# Mutating a minibinder against a bacterial DUF433 protein

The target was a bacterial DUF433 domain-containing protein: MDTTLLNRITTNPSILTGKPVIRGMRISVEQILKMLSRGISHRDILNEYPLLEEDDIRACLLFAASKISNEEIPA

The starting design was a 79-residue minibinder: SSYNKEILIDLIKIAIKAVDNVDDEEILKKIANAAEKALKKAAKEDDDDDDDDEELYAALKKLYKKAKKILDEIEEEED

Computed backbone of the complex, before any changes:
């Protein structure tokens, strides 16, 4: 279940210079996380971005958790 | 490299604030588990003091404690 949510997060060099984005849209994971950190509710986020779904917000949070637990070792 | 640690620390700081706005218990558990896993990994492999490692540890501990506090509050309400 959780791994299918992470499939919503993609990278494309042509979109926001390769930043992680939601389902190929020009909406970054960072943008959603910053909105959450400012106290903006899930309902207000979805109202602002009608193409988003609750699972997209969950995917952003899971992506953050994945990065925190899976820090890569620099080559 | 030090800038990779800075990016990770910034992500953790954003997450510390964002968990106040997470109403999904399963997501909170995953965030807490990720922080705990990162703490255990760093403690296992790192036995020397490093200023960058200290800031990373502090941020991870804060995230873990905050996520766990929120989880404990939710579980008490379910009693």
């Amino acid at each position: 279940m959780d791994t299918t949510l992470l499939n919503r997060i993609t990278t494309n060099p042509s979109i926001l210079t390769g930043k992680p984005v939601i389902r190929g849209m020009r909406i970054s994971v960072e943008q959603i996380l910053k909105m959450l950190s400012r106290g903006i509710s899930h309902r207000d986020i979805l109202n602002e971005y009608p193409l988003l779904e609750e699972d997209d917000i969950r995917a952003c949070l899971l992506f953050a958790a994945s990065k925190i637990s899976n820090e890569e070792i620099p080559a | 490299s030090s800038y990779n640690k800075e990016i990770l620390i910034d992500l953790i700081k954003i997450a510390i604030k964002a968990v106040d706005n997470v109403d999904d218990e399963e997501i909170l558990k995953k965030i807490a588990n990720a922080a705990e896993k990162a703490l255990k990994k760093a403690a296992k492999e790192d036995d020397d003091d490093d200023d960058d490692d200290e800031e990373l540890y502090a941020a991870l501990k804060k995230l873990y404690k905050k996520a766990k506090k929120i989880l404990d509050e939710i579980e008490e309400e379910e009693d």

The site was largely helical. The binder's first helix lay against target L33, K34, L36 and S37, and also met A64, K67 and I68. Its second helix covered target residues from R58 to S69, and D24, in the connecting loop, formed a salt bridge with target R58.

Nothing was measured in a laboratory: all structures and outcomes were computed predictions. Each variant was built from and compared with the best design so far, called the reference.

## D to E at position 23

Binder D23 sat in the loop, near the like charge of target E54. The mutant was predicted to bind about as well as the reference and was not kept. E23 touched target H42 instead, an exchange that apparently offered little.

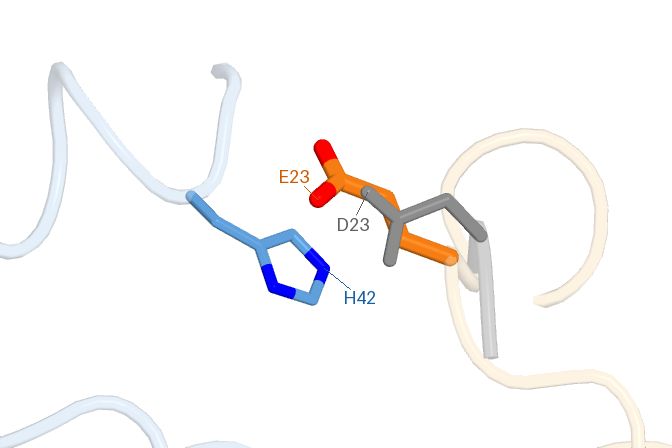
D to E at position 23, with the old side chain in gray, the new one in orange and target H42 in blue. The close-ups each come from a single predicted structure, whose polar contacts are dashed; some don't hold up in repeat predictions, and the text doesn't count them.

## A to L at position 42

Binder A42, in the second helix, had no stable contact with the target. Adding leucine made no appreciable difference to predicted binding, so the reference stood. The larger side chain found no lasting partner either.

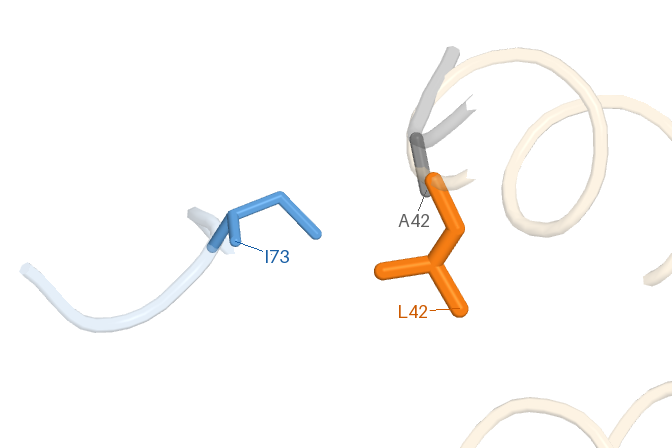
A to L at position 42, shown with target I73.

## K to G at position 37

Binder K37, also in the second helix, only grazed target S69. The modelled complex was far looser than with the reference, and lysine stayed. Glycine made no stable contact, and distant binder N21 lost its packing with target L36 and its hydrogen bonds to I40 and H42. Glycine's flexibility may have unsettled the helix and, through it, the wider interface.

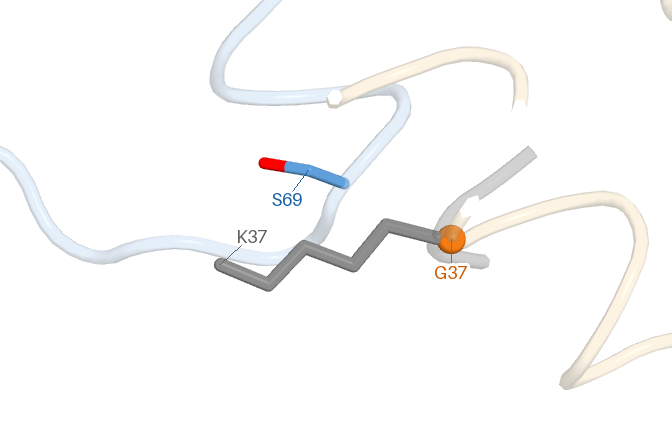
K to G at position 37, shown with target S69.

## A to L at position 34

Binder A34 rested against target A65 and S69 from the second helix. With leucine there, the predicted interaction was disfavoured, and the variant was dropped. L34 met target L62, A65 and S66, but the binder shifted, and its L8 and I12 left target I68. The space probably could not hold leucine without that displacement.

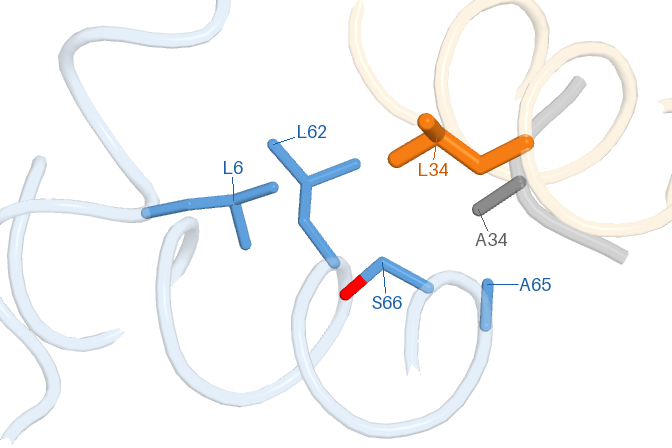
A to L at position 34, with the old binder overlaid on the new pose, beside target L6, L62, A65 and S66.

## I to D at position 14

Binder I14, in the first helix, lay against target L33 and K34. With aspartate, the binder was expected to bind about equally well, leaving the reference unchanged. D14 formed a salt bridge with target K34 and touched S37, which plausibly offset the lost hydrophobic contact.

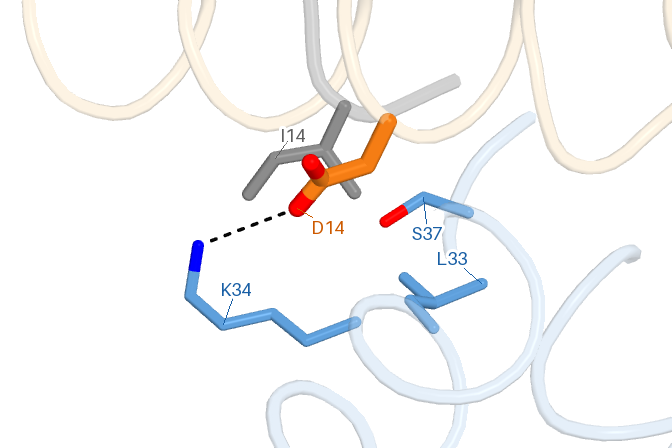
I to D at position 14, shown with target L33, K34 and S37.

## K to E at position 30 and D to Y at position 47

Binder K30, in the second helix, touched target L62, while loop residue D47 had no consistent target partner. Predicted binding was stronger, and this variant became the reference, carrying both mutations forward.

E30 kept target L62 and added M1, Y47 made no stable contact, and binder A38 lost target I68. A negative charge may have suited the target's nearby amino terminus, but neither mutation was tried alone, so neither could be credited.

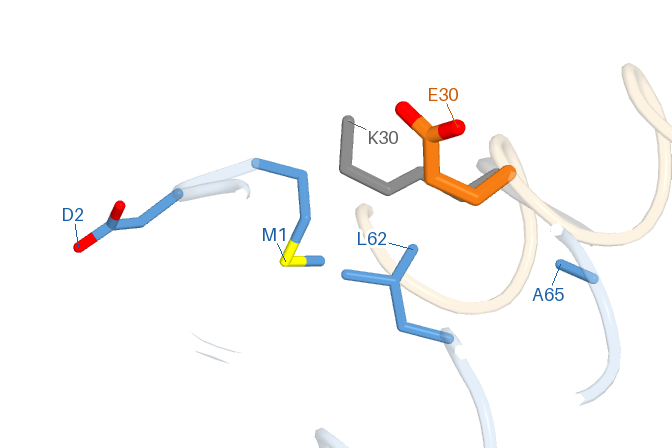
K to E at position 30, shown with target M1, D2, L62 and A65.

## A to M at position 34

In the new reference, binder A34 touched target A65, I68 and S69. The methionine mutant was predicted to bind far less avidly and was discarded. Like leucine, M34 met target L62, A65 and S66 as the binder moved. Binder L8, L11 and N21 lost packing with target I68, A64 and L36, respectively. Even a flexible side chain seemed too bulky here.

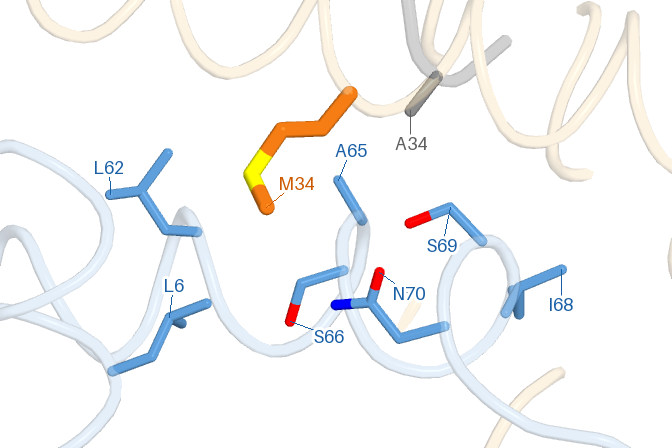
A to M at position 34, with nearby target residues including L62, A65, S66, I68 and S69.

## I to V at position 16 and N to R at position 21

In the first helix, binder I16 had no regular target contact. N21 touched target L36 and G39, hydrogen-bonded to the backbones of L36 and I40, and made a backbone hydrogen bond with H42. Adding both mutations made predicted binding far weaker, and neither was kept.

V16 remained out of contact. R21 preserved the packing and the H42 bond, but bonded to the target backbone at G39 in place of L36 and I40. Asparagine's short amide probably fitted that backbone better, although V16 may have contributed to the loss.

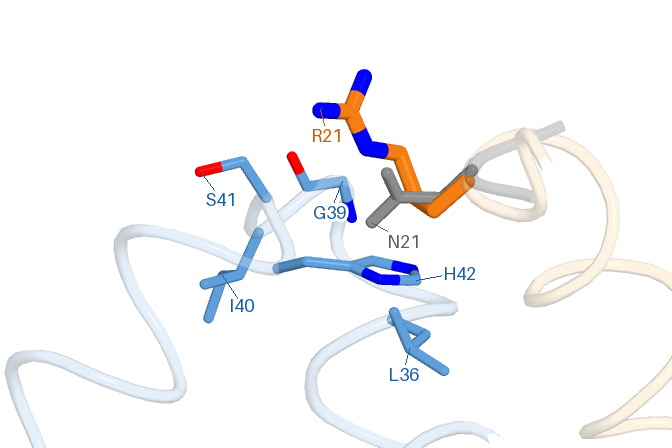
N to R at position 21, shown with target L36, G39, I40, S41 and H42.

## A to M at position 15

Binder A15, in the first helix, made no lasting contact with the target. The complex bearing methionine was predicted to be tighter, and this variant became the reference. M15 reached target L33, L61 and A64, while binder K37 settled against target S69. The long, nonpolar side chain likely filled a hydrophobic space that alanine had left open.

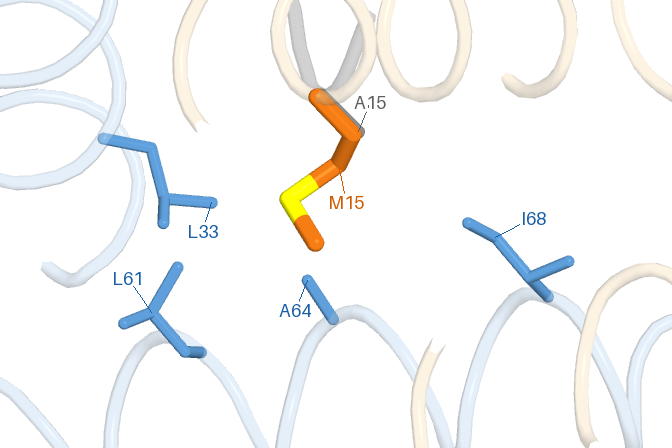
A to M at position 15, shown with target L33, L61, A64 and I68.

## I to V at position 27

Binder I27, early in the second helix, leaned on target R58, L61 and L62. The computed interaction was essentially unaffected by valine, and isoleucine stayed. V27 held target R58 and L61 but lost L62, suggesting that this last contact was dispensable.

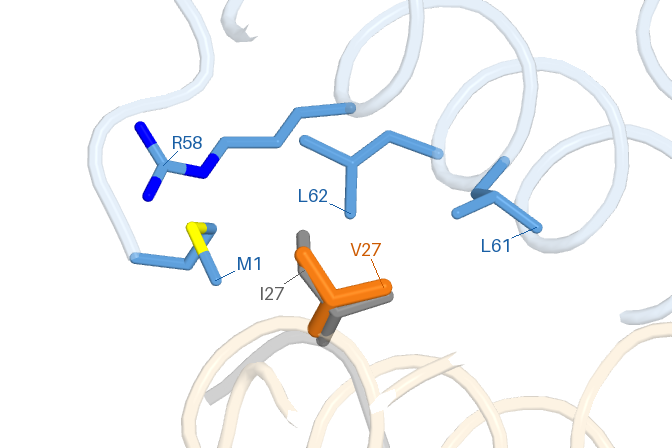
I to V at position 27, shown with target M1, R58, L61 and L62.

## K to R at position 17 and A to E at position 18

In the first helix, binder K17 touched target S37, and A18 touched target L36 and S37. With both mutations, the binder was expected to bind far worse, so the reference stood.

R17 hydrogen-bonded to the backbone of target L36, while E18 bonded to target H42 and touched L61. However, binder M15 traded target L33 and L61 for A65, and binder I14 traded target K34 for S37. The new hydrogen bonds probably could not repay the disturbed packing or the cost of placing a charge beside leucine, though the two mutations were not separated.

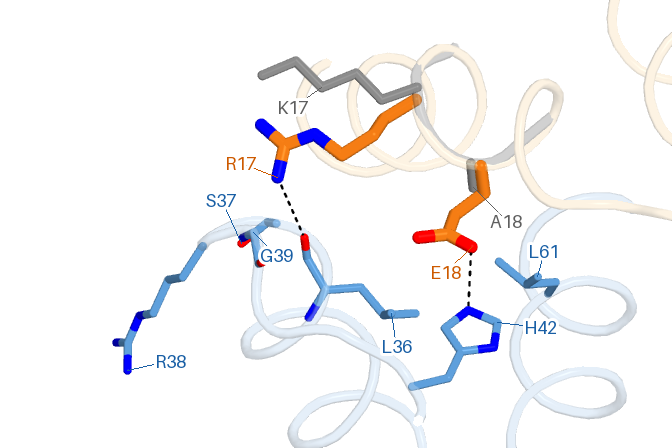
K to R at position 17 and A to E at position 18, with the old binder overlaid on the new pose, near target L36, S37, H42 and L61.

## I to F at position 12 and I to V at position 14

Binder I12 contacted target I68, and I14, along the same helix, contacted target L33 and K34. This variant's predicted binding was weaker than the reference's, and it was set aside. Both new residues kept those partners, but binder L8 lost target I68 and binder K37 lost target S69. The aromatic ring may have crowded its neighbours, or valine may have packed less fully.

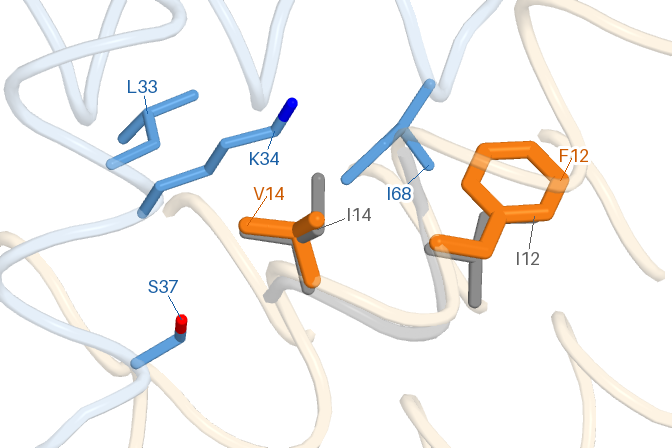
I to F at position 12 and I to V at position 14, shown with target L33, K34, S37 and I68.

## E to A at position 45

Binder E45 lay in a loop without a stable target partner. The alanine mutant was predicted to bind much as the reference did and was not adopted. A45 did not engage the target either, so this charge probably mattered little to the interface.

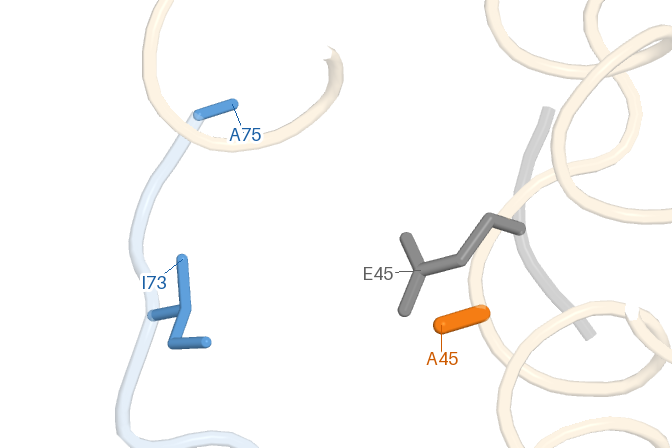
E to A at position 45, shown with target I73 and A75.

## L to F at position 11 and I to P at position 27

Binder L11, in the first helix, touched target A64, while I27 met target R58, L61 and L62. Adding the pair weakened predicted binding, and both were dropped.

F11 spread across target L33, A64, K67 and I68, but P27 retained only L61. Binder M15 also lost target L61, and binder K37 lost target S69. Proline may have distorted the second helix, or phenylalanine may have displaced M15; this variant could not distinguish the two.

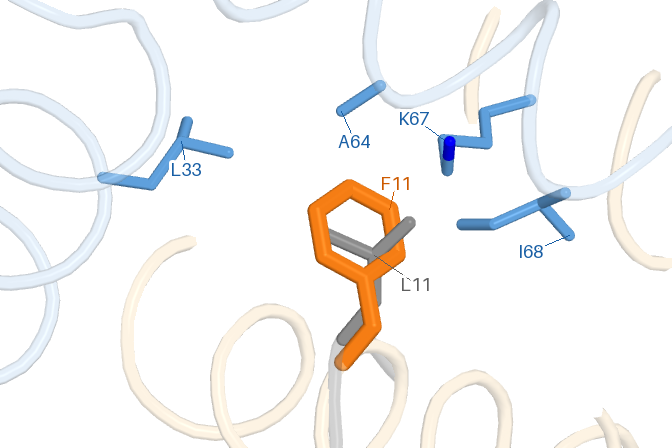
L to F at position 11, shown with target L33, A64, K67 and I68.

## I to F at position 12 and M to I at position 15

Binder I12 touched target I68, and M15 reached target L33, L61 and A64. The modelled complex was far looser with these mutations, and the reference was retained.

F12 stayed on target I68, while I15 touched only A64 and I68. Binder E26 gained packing and a hydrogen bond with target M1, but binder L8, L11 and N21 all lost packing. Shorter, branched isoleucine probably could not match methionine's reach. F12 remained suspect too, since binder L8 left target I68 in both variants containing it.

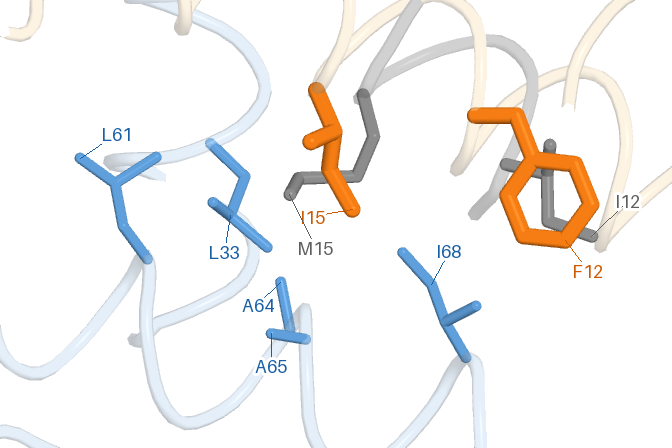
I to F at position 12 and M to I at position 15, shown with target L33, L61, A64, A65 and I68.

## E to V at position 26

Binder E26, in the second helix, only brushed target M1. With valine, the predicted interaction was about the same, so glutamate stayed. V26 had no persistent target contact, and the lost touch had presumably contributed little.

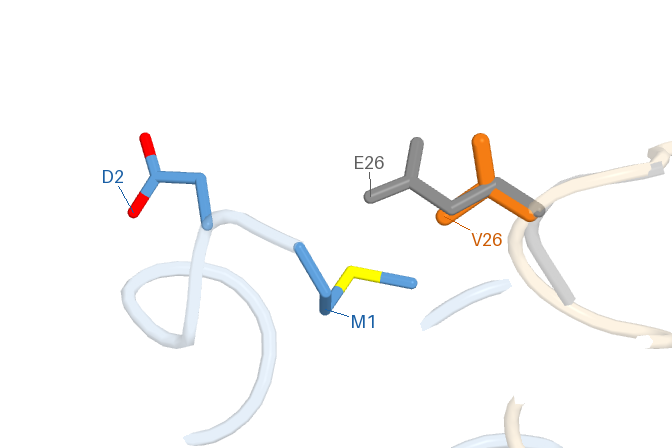
E to V at position 26, shown with target M1 and D2.

## The final design and what the target favoured

The best design combined A to M at position 15, K to E at position 30 and D to Y at position 47. It was predicted to bind far better than the starting design, with a confidently modelled interface.

Its sequence was: SSYNKEILIDLIKIMIKAVDNVDDEEILKEIANAAEKALKKAAKEDYDDDDDDEELYAALKKLYKKAKKILDEIEEEED

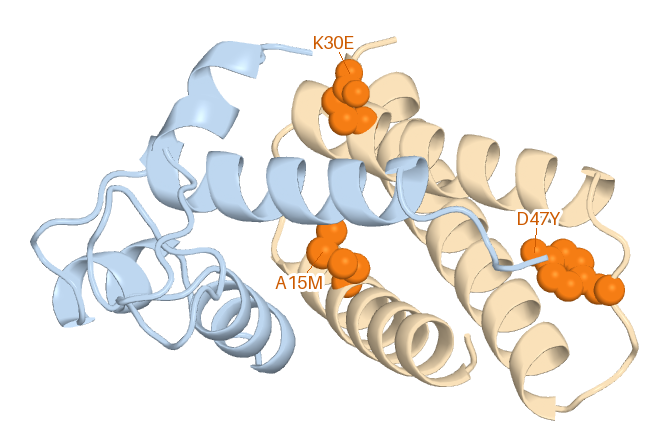
The whole final complex, with the target in pale blue, the binder in pale orange and side chains that differ from the start as orange spheres.

The predictions favoured a largely hydrophobic interface, with binder L8, L11, I12 and A38 covering target A64 and I68, and a long, flexible methionine at position 15 reaching target L33, L61 and A64. Binder position 27 accepted isoleucine or valine against target R58 and L61, whereas position 34 preferred small alanine to leucine or methionine.

Around this core, the favoured binder kept N21 bonded to the target backbone and D24 paired with target R58, although D24 was never varied. Position 14 accepted either isoleucine or a salt-bridging aspartate, and E30 and Y47 were supported only as a pair.

The predictions argued most directly against bulk at binder position 34 and glycine at 37. With less certainty, because the mutations came in pairs, they also discouraged phenylalanine at 11 or 12, isoleucine at 15, glutamate in place of the small A18, arginine at 21 and proline at 27.